Mutating a minibinder against bacterial dihydrofolate reductase

The target was a bacterial dihydrofolate reductase: MRISAIAAIDQRGVLGKNNTIPWHLPADLKYFKKITLNHAVVMGSKTYASIGKPLPHRTNIILSKNPKYSAEGCLVFSSPKESIDYAKNHGIEEFFVIGGAQIFKAFWPSITKIYLTKIDTIVEGGDTWFPSLGSEWTLTNSDCFTADEKNPYDYCFCEYIKHNG

The starting binder was: MSEKELSDEEMKKRFVELMKELEENPDSLTPEEIEKRLKEILGNSFPMVESTIEDYMSGKIKSIKELKSEMIDMLIAYGDFEEEDFKDLDF

Predicted starting complex, target first:
Amino acid sequence: MRISAIAAIDQRGVLGKNNTIPWHLPADLKYFKKITLNHAVVMGSKTYASIGKPLPHRTNIILSKNPKYSAEGCLVFSSPKESIDYAKNHGIEEFFVIGGAQIFKAFWPSITKIYLTKIDTIVEGGDTWFPSLGSEWTLTNSDCFTADEKNPYDYCFCEYIKHNG
Amino acid sequence: MSEKELSDEEMKKRFVELMKELEENPDSLTPEEIEKRLKEILGNSFPMVESTIEDYMSGKIKSIKELKSEMIDMLIAYGDFEEEDFKDLDF
Repeated sequence: MRISAIAAIDQRGVLGKNNTIPWHLPADLKYFKKITLNHAVVMGSKTYASIGKPLPHRTNIILSKNPKYSAEGCLVFSSPKESIDYAKNHGIEEFFVIGGAQIFKAFWPSITKIYLTKIDTIVEGGDTWFPSLGSEWTLTNSDCFTADEKNPYDYCFCEYIKHNG
Repeated sequence: MSEKELSDEEMKKRFVELMKELEENPDSLTPEEIEKRLKEILGNSFPMVESTIEDYMSGKIKSIKELKSEMIDMLIAYGDFEEEDFKDLDF
């Protein structure tokens, strides 16, 4: 089973500001859906609250340390290990970590592939960051686009694989 | 009035009807009235568009056309909506 991260960042690695995504980029929204569709996704309860319902056609997993937390249509686990064990026992081939920042950090030792959208902007006052990629990460794909009427930024869809994995 | 979550089919229909109403008369509803209608229509799906409507209320999104387009993008990305659900709208 592969454990992948998927995220979008500004030029400085910013994920968000004041618990929001500080841009609107429809191409990235479509890319997110395309990459994750028919797979498992794992997120924190704050990220789930911003969606409100399970993402269609995906196995939705929420990490929460609150033993009373539940969400209809979602699986809830208290640790990364529990969620990973569930995924392995159910024949899940790829498991996507979709955020927020604390969830990326919690799964970081287990993540072996990253889908990273790099958006050509600098967010003033950003307060959450994607983990820094060290030399163990190799860029394996980069597909870049210029801004257009609906997508007001230049952006690249990048894929990284952990070296030695 | 009892809050009954709409079926996906009914939610889509009422959302498109509201978008058509706003296309025809952009000044017919205040931002607050639009938000209220969206909460009633979208129910548990409202969080998908909550940040977008907040941006409209604050002036970051300046037009009804932009508001509609961004909400549709979010609903397609996170909800059980497709582009063909909105084919009769100008966005």

Every structure and every effect reported here was computed, not measured.

Round 1. With the starting binder as the reference, we begin with Pro47→Glu + Met48→Ile in its third helix. Pro47 lay against target Ser50, Ile51 and Gly52, and Met48 against Ile51. Versus the reference, the pair was predicted to bind far worse. Glu47 kept only Gly52, and Ile48 shifted to target Lys53. Both had left Ile51, probably costing a hydrophobic contact.

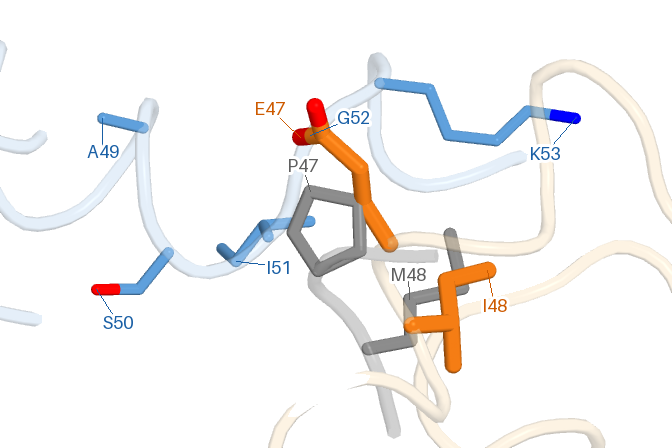
Pro47→Glu + Met48→Ile beside target Ser50 to Lys53, with old side chains gray, new ones orange and target residues blue. The close-ups each come from a single predicted structure, whose polar contacts are dashed; some don't hold up in repeat predictions, and the text doesn't count them.

Round 2. Met11→Phe + Glu82→Asp changed a first-helix residue that grazed target Lys53 and a loop residue that grazed target Lys33. In the prediction, the variant performed on par with the reference, which stayed in place. Neither new residue held a steady contact, so those glancing touches apparently mattered little.

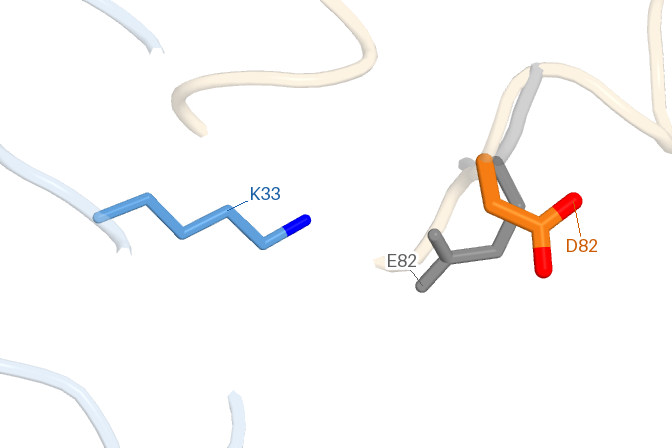
Glu82→Asp near target Lys33.

Round 3. Next came Glu5→Arg + Asp8→Ala. Glu5, in a loop, formed a salt bridge with target Lys53, and Asp8, in the first helix, brushed the same lysine. The predicted outcome was a binder far looser than the reference, with no reliable placement on the target. Removing two acids and adding a positive charge near a lysine was plausibly unfavorable.

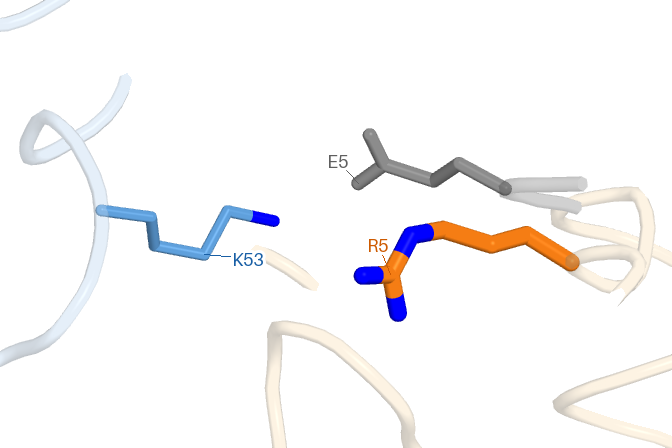
Glu5→Arg near target Lys53.

Round 4. Pro47→Trp + Gly79→Trp replaced the proline on target Ser50 to Gly52 and a loop glycine just reaching target Lys33 and Pro56. Versus the reference, the pair was predicted to bind much worse. No dependable complex emerged, perhaps because one or both sites lacked room for an indole ring.

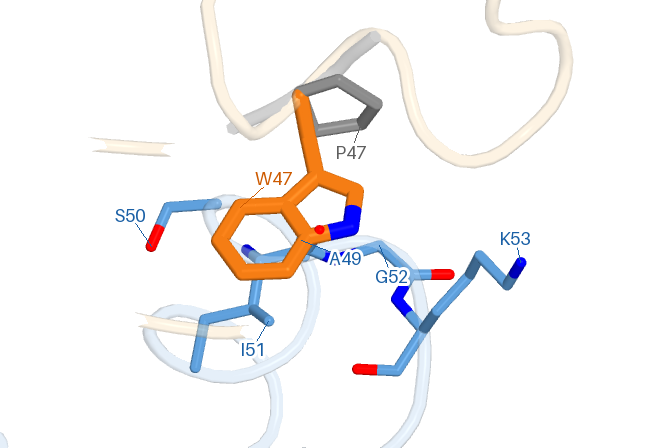
Pro47→Trp near target Ala49 to Lys53, with the variant laid onto the earlier design's pose.

Round 5. This round combined Ser45→Pro + Glu70→His + Glu82→Asp. Ser45, in the third helix, skimmed target Lys53, Glu70, in the fourth, rested on target His24, and Glu82 grazed target Lys33. The variant's computed performance matched that of the reference, which was retained. His70 still met His24, while the other two made no lasting contact. Elsewhere, gains and losses may have cancelled: binder Tyr78, for instance, traded target Phe32 for Ile51.

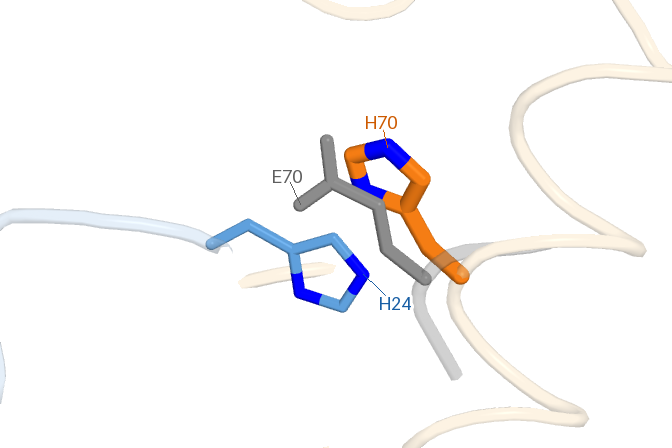
Glu70→His beside target His24.

Round 6. Lys36→Glu + Glu70→Gln paired a second-helix residue that had no steady target contact with the glutamate on target His24. The predicted outcome was a tighter binder, and it became the reference. Gln70 still rested on His24 and Glu36 stayed out of contact, so the contacts did not explain the gain. A neutral amide may suit that histidine, or Glu36 may act indirectly, but the two were not separated.

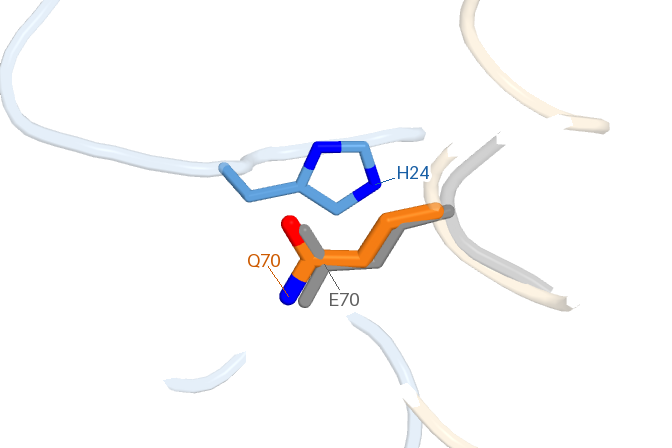
Glu70→Gln beside target His24.

Round 7. Gln70→Leu + Ala77→Gly altered two fourth-helix residues, which lay on target His24 and Leu29 respectively. Versus the new reference, the pair was predicted to bind far worse. Leu70 kept His24, but Gly77 hardly reached Leu29, and binder Asp73 and Met74 both lost His24. Glycine removes a packing methyl group and tends to weaken helices, which may have unsettled this face despite new polar contacts elsewhere.

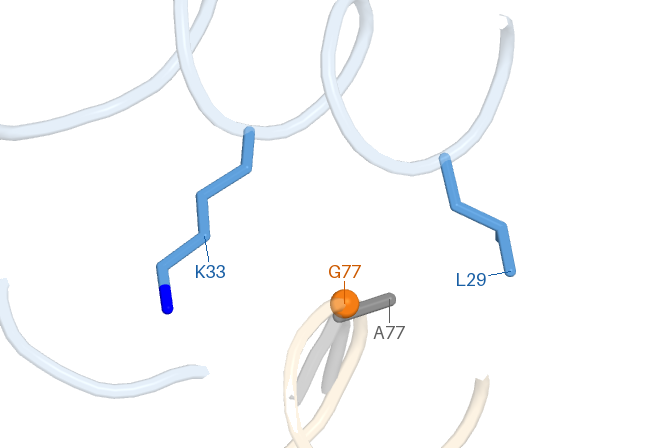
Ala77→Gly near target Leu29 and Lys33.

Round 8. In Asn44→Tyr + Ser45→Asp + Ala77→Ile, the loop residue Asn44 had leaned on target Lys53, Ser45 had skimmed it, and Ala77 had sat on target Leu29. The modelled variant performed far below the reference and could not be placed with confidence. A branched isoleucine may have crowded the alanine's site, though either companion could also have been responsible.

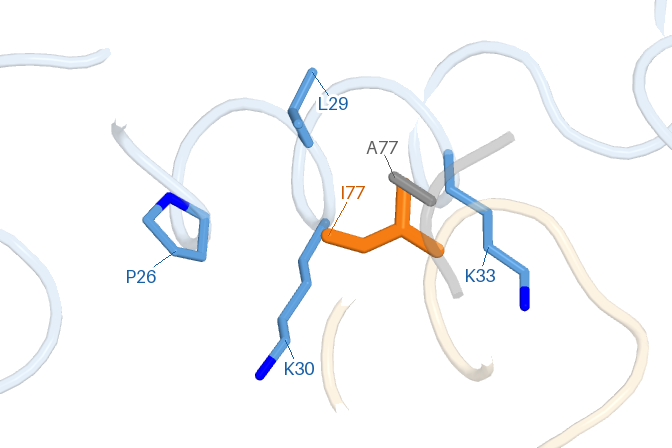
Ala77→Ile among target Pro26, Leu29, Lys30 and Lys33.

Round 9. Met48→Leu + Ser51→Thr + Glu82→Leu involved the methionine on target Ile51, a third-helix serine just touching target Thr20, and the glutamate near target Lys33. The predicted outcome was a looser binder than the reference. Leu48 stayed on Ile51, Thr51 still grazed Thr20, and Leu82 had no steady partner. The contacts offered no clear cause, although leucine may fit less well than flexible methionine.

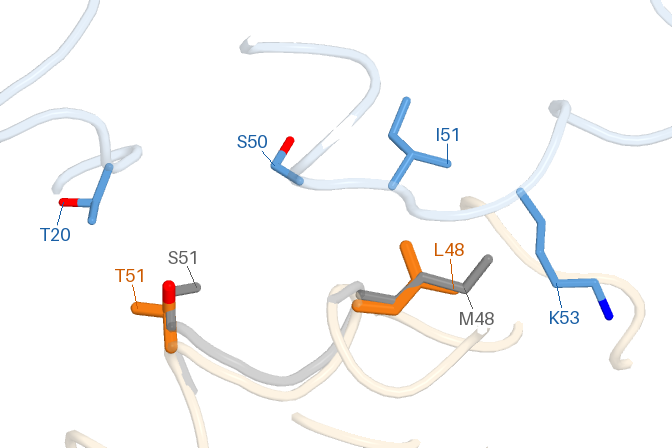
Met48→Leu + Ser51→Thr near target Thr20, Ser50, Ile51 and Lys53.

Round 10. Pro47→Gly + Gln70→Tyr changed the residues lying on target Ser50 to Gly52 and on target His24. Versus the reference, the pair was predicted to bind much worse. Tyr70 kept His24, but Gly47 only brushed target Ala49 and Ser50. Losing the proline ring's packing was a likely cost, despite a new backbone hydrogen bond between binder Met48 and target Ser50.

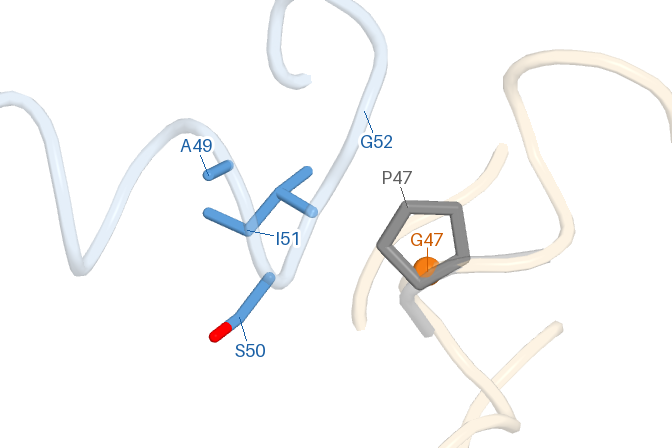
Pro47→Gly near target Ala49 to Gly52.

Round 11. Asp80→Phe + Phe81→Tyr + Glu82→Tyr rewrote the loop after the fourth helix. Asp80 lightly touched target Pro56 and His57, and the other two grazed target Lys33. In the prediction, the variant performed far worse than the reference, with no trustworthy binding position. Replacing two acids with aromatic rings may have overfilled the loop or weakened its attraction to nearby target lysines.

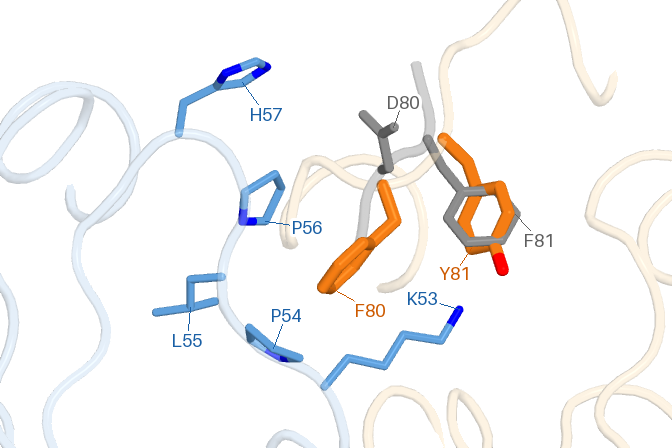
Asp80→Phe + Phe81→Tyr near target Lys53 to His57.

Round 12. Met48→Val + Gln70→Thr replaced the residues on target Ile51 and His24. The predicted outcome was looser binding than the reference. Thr70 kept His24, but Val48 moved to target Lys53, while binder Pro47 lost target Ser50 and binder Met74 lost His24. The shorter, branched side chains may have shifted the fit, and new hydrogen bonds to target Lys53 and His57 did not appear to compensate.

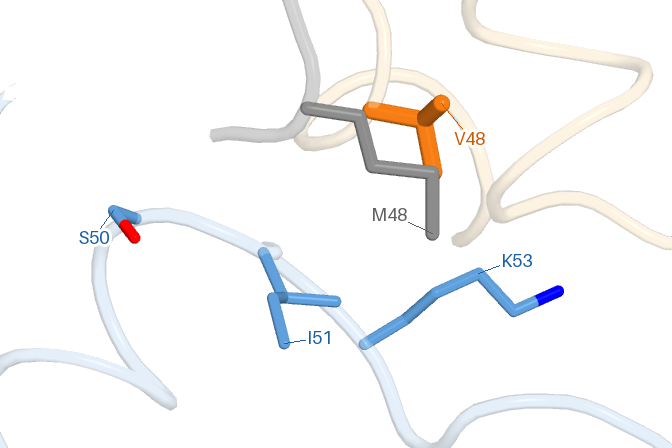
Met48→Val near target Ser50, Ile51 and Lys53.

Round 13. Then came Asp8→Tyr + Ile76→Gly + Asp80→Leu. In this reference, Asp8 formed a salt bridge with target Lys53, Ile76 in the fourth helix made a backbone hydrogen bond to target Lys33, and Asp80 brushed target Pro56 and His57. The trio was predicted to bind far worse than the reference, and its placement was uncertain. Losing the bridging acid and putting glycine in a helix were both plausible causes.

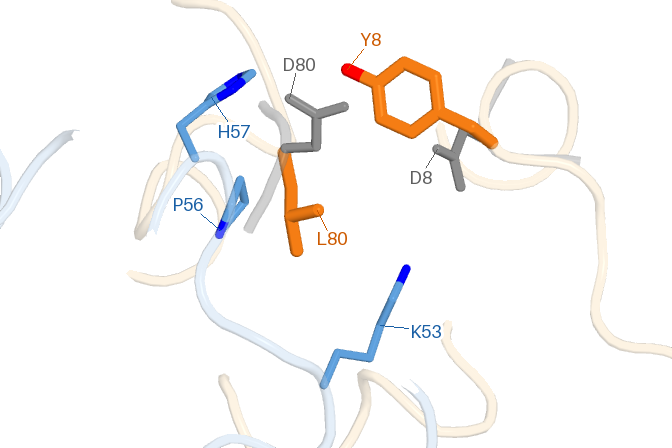
Asp8→Tyr + Asp80→Leu near target Lys53, Pro56 and His57, with the variant laid onto the earlier design's pose.

Round 14. In Ser45→Lys + Ile76→Ala + Phe81→Met, Ser45 had skimmed target Lys53, Ile76 had bonded to target Lys33 through its backbone, and Phe81 had grazed Lys33. The variant's computed performance fell far short of the reference. Ala76 and Met81 preserved those contacts, but Lys45 sat close to Lys53, suggesting repulsion between like charges. Binder Tyr78 also left target Phe32, and new salt bridges to target Lys150 were apparently not enough.

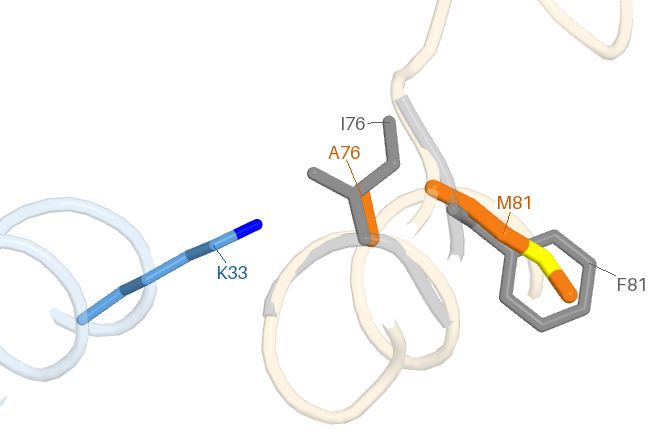
Ile76→Ala + Phe81→Met near target Lys33.

Round 15. Gln70→Glu + Asp73→Ser + Tyr78→Met all lay in the fourth helix. Gln70 touched target His24, Asp73 hydrogen-bonded to His24 and rested on it and Pro26, and Tyr78 lay against target Leu29, Phe32 and Leu55. The predicted outcome was a far looser binder than the reference, without a credible pose. The starting binder had tolerated Glu70, so suspicion fell mainly on the loss of the aspartate or the aromatic ring.

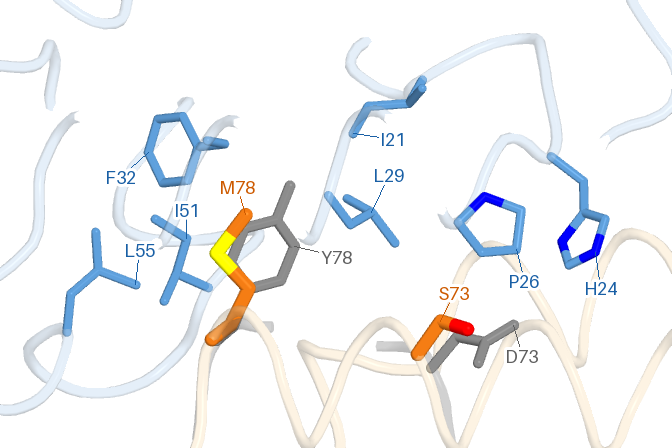
Asp73→Ser + Tyr78→Met near target His24, Pro26, Leu29, Phe32 and Leu55.

Round 16. Asn44→Lys + Gly79→Ser + Phe91→Tyr changed three loop residues. Asn44 leaned on target Lys53, Gly79 just reached target Lys33 and Pro56, and Phe91 had no steady contact. Versus the reference, the trio was predicted to bind better, and it became the new reference. Lys44 formed a salt bridge with target Glu72, Ser79 kept the light touches, and Tyr91 grazed target Lys150. The new charge pair was the most evident explanation, though it was not tested alone.

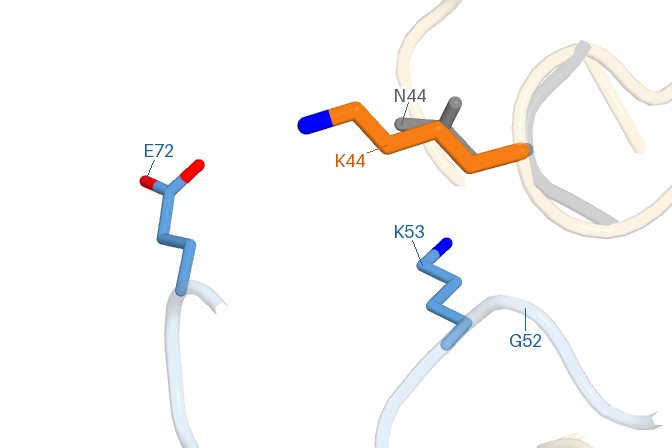
Asn44→Lys near target Gly52, Lys53 and Glu72.

Round 17. In Ser45→Trp + Pro47→Arg + Tyr78→Leu, Ser45 had skimmed target Ile51 and Lys53, Pro47 had covered target Ser50 to Gly52, and Tyr78 had lain on target Phe32 and Leu55. The modelled variant performed far worse than the reference and found no convincing position. Added bulk and charge near Lys53 may have interfered, and leucine may have been too small to replace the tyrosine.

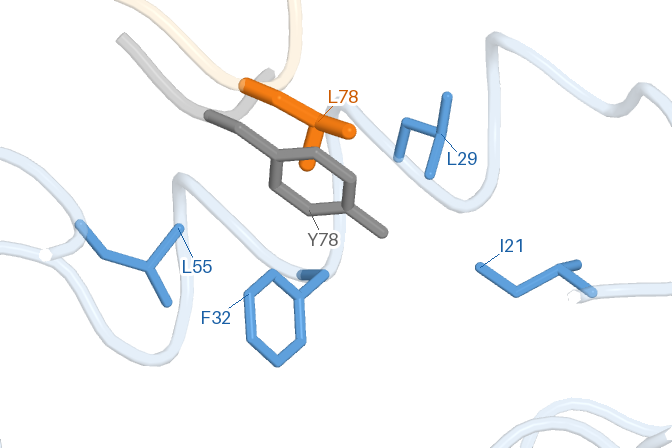
Tyr78→Leu near target Ile21, Leu29, Phe32 and Leu55.

Round 18. Lys44→Arg + Met48→Arg + Ile64→Ala changed the lysine paired with target Glu72, the methionine on target Ile51, and a fourth-helix residue without steady target contact. The predicted outcome was far looser binding than the reference. Arg44 lost the salt bridge, and Arg48 left Ile51 for target Ile21 and Ser50, hydrogen-bonding to the serine. Ala64 remained out of contact. Binder Asp8 also lost target Lys53, and Tyr78 exchanged target Phe32 for Leu29. These losses probably outweighed the new bonds.

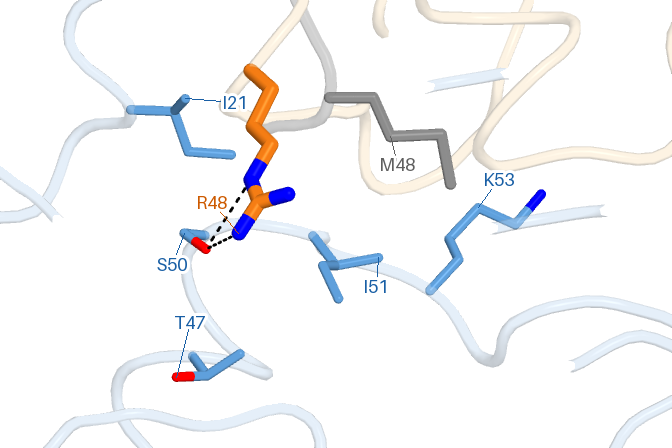
Met48→Arg near target Ile21, Thr47, Ser50, Ile51 and Lys53.

The best design was the one from round 16, carrying Lys36→Glu + Asn44→Lys + Glu70→Gln + Gly79→Ser + Phe91→Tyr. Its interface was modelled with confidence, and it was predicted to bind far better than the starting binder.

Its sequence was: MSEKELSDEEMKKRFVELMKELEENPDSLTPEEIEERLKEILGKSFPMVESTIEDYMSGKIKSIKELKSQMIDMLIAYSDFEEEDFKDLDY

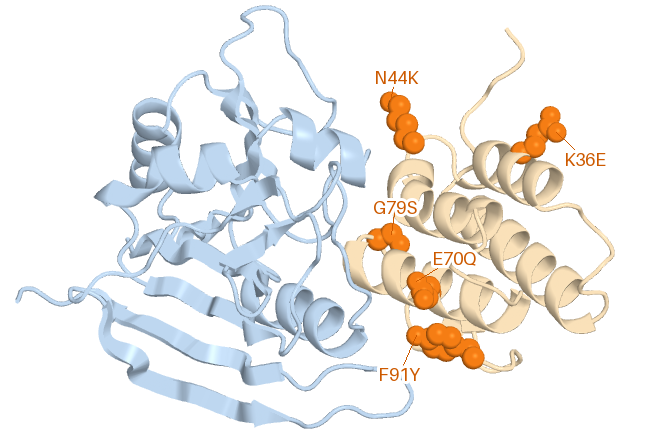
The final complex, with the target pale blue, the binder pale orange and the side chains that differ from the start as orange spheres.

So what did this target want? Mutations always came in groups, so preferences at single positions remain inferences. The predictions favored two packing patches. In the binder's third helix, compact Pro47 covered target Ser50 to Gly52, and flexible, nonpolar Met48 lay on Ile51. In the fourth, neutral Gln70 met target His24, Asp73 hydrogen-bonded to it, and Met74 spanned His24 and Leu29. Small Ala77 sat on target Leu29, aromatic Tyr78 lay on Phe32 and Leu55, and the backbone of Ile76 bonded to Lys33.

Around those patches, the predictions favored complementary polar groups: binder Asp8 with target Lys53, Lys44 with Glu72, Asp80 with His57, and Glu83 with Lys30. They disfavored variants that replaced Pro47, Met48, Ala77 or Tyr78, put glycine in the interface helices, or crowded the loop at binder positions 79 to 82 with aromatic rings. They also disfavored those that stripped the acids near target Lys53 or placed a positive charge at binder position 5 or 45, beside that lysine.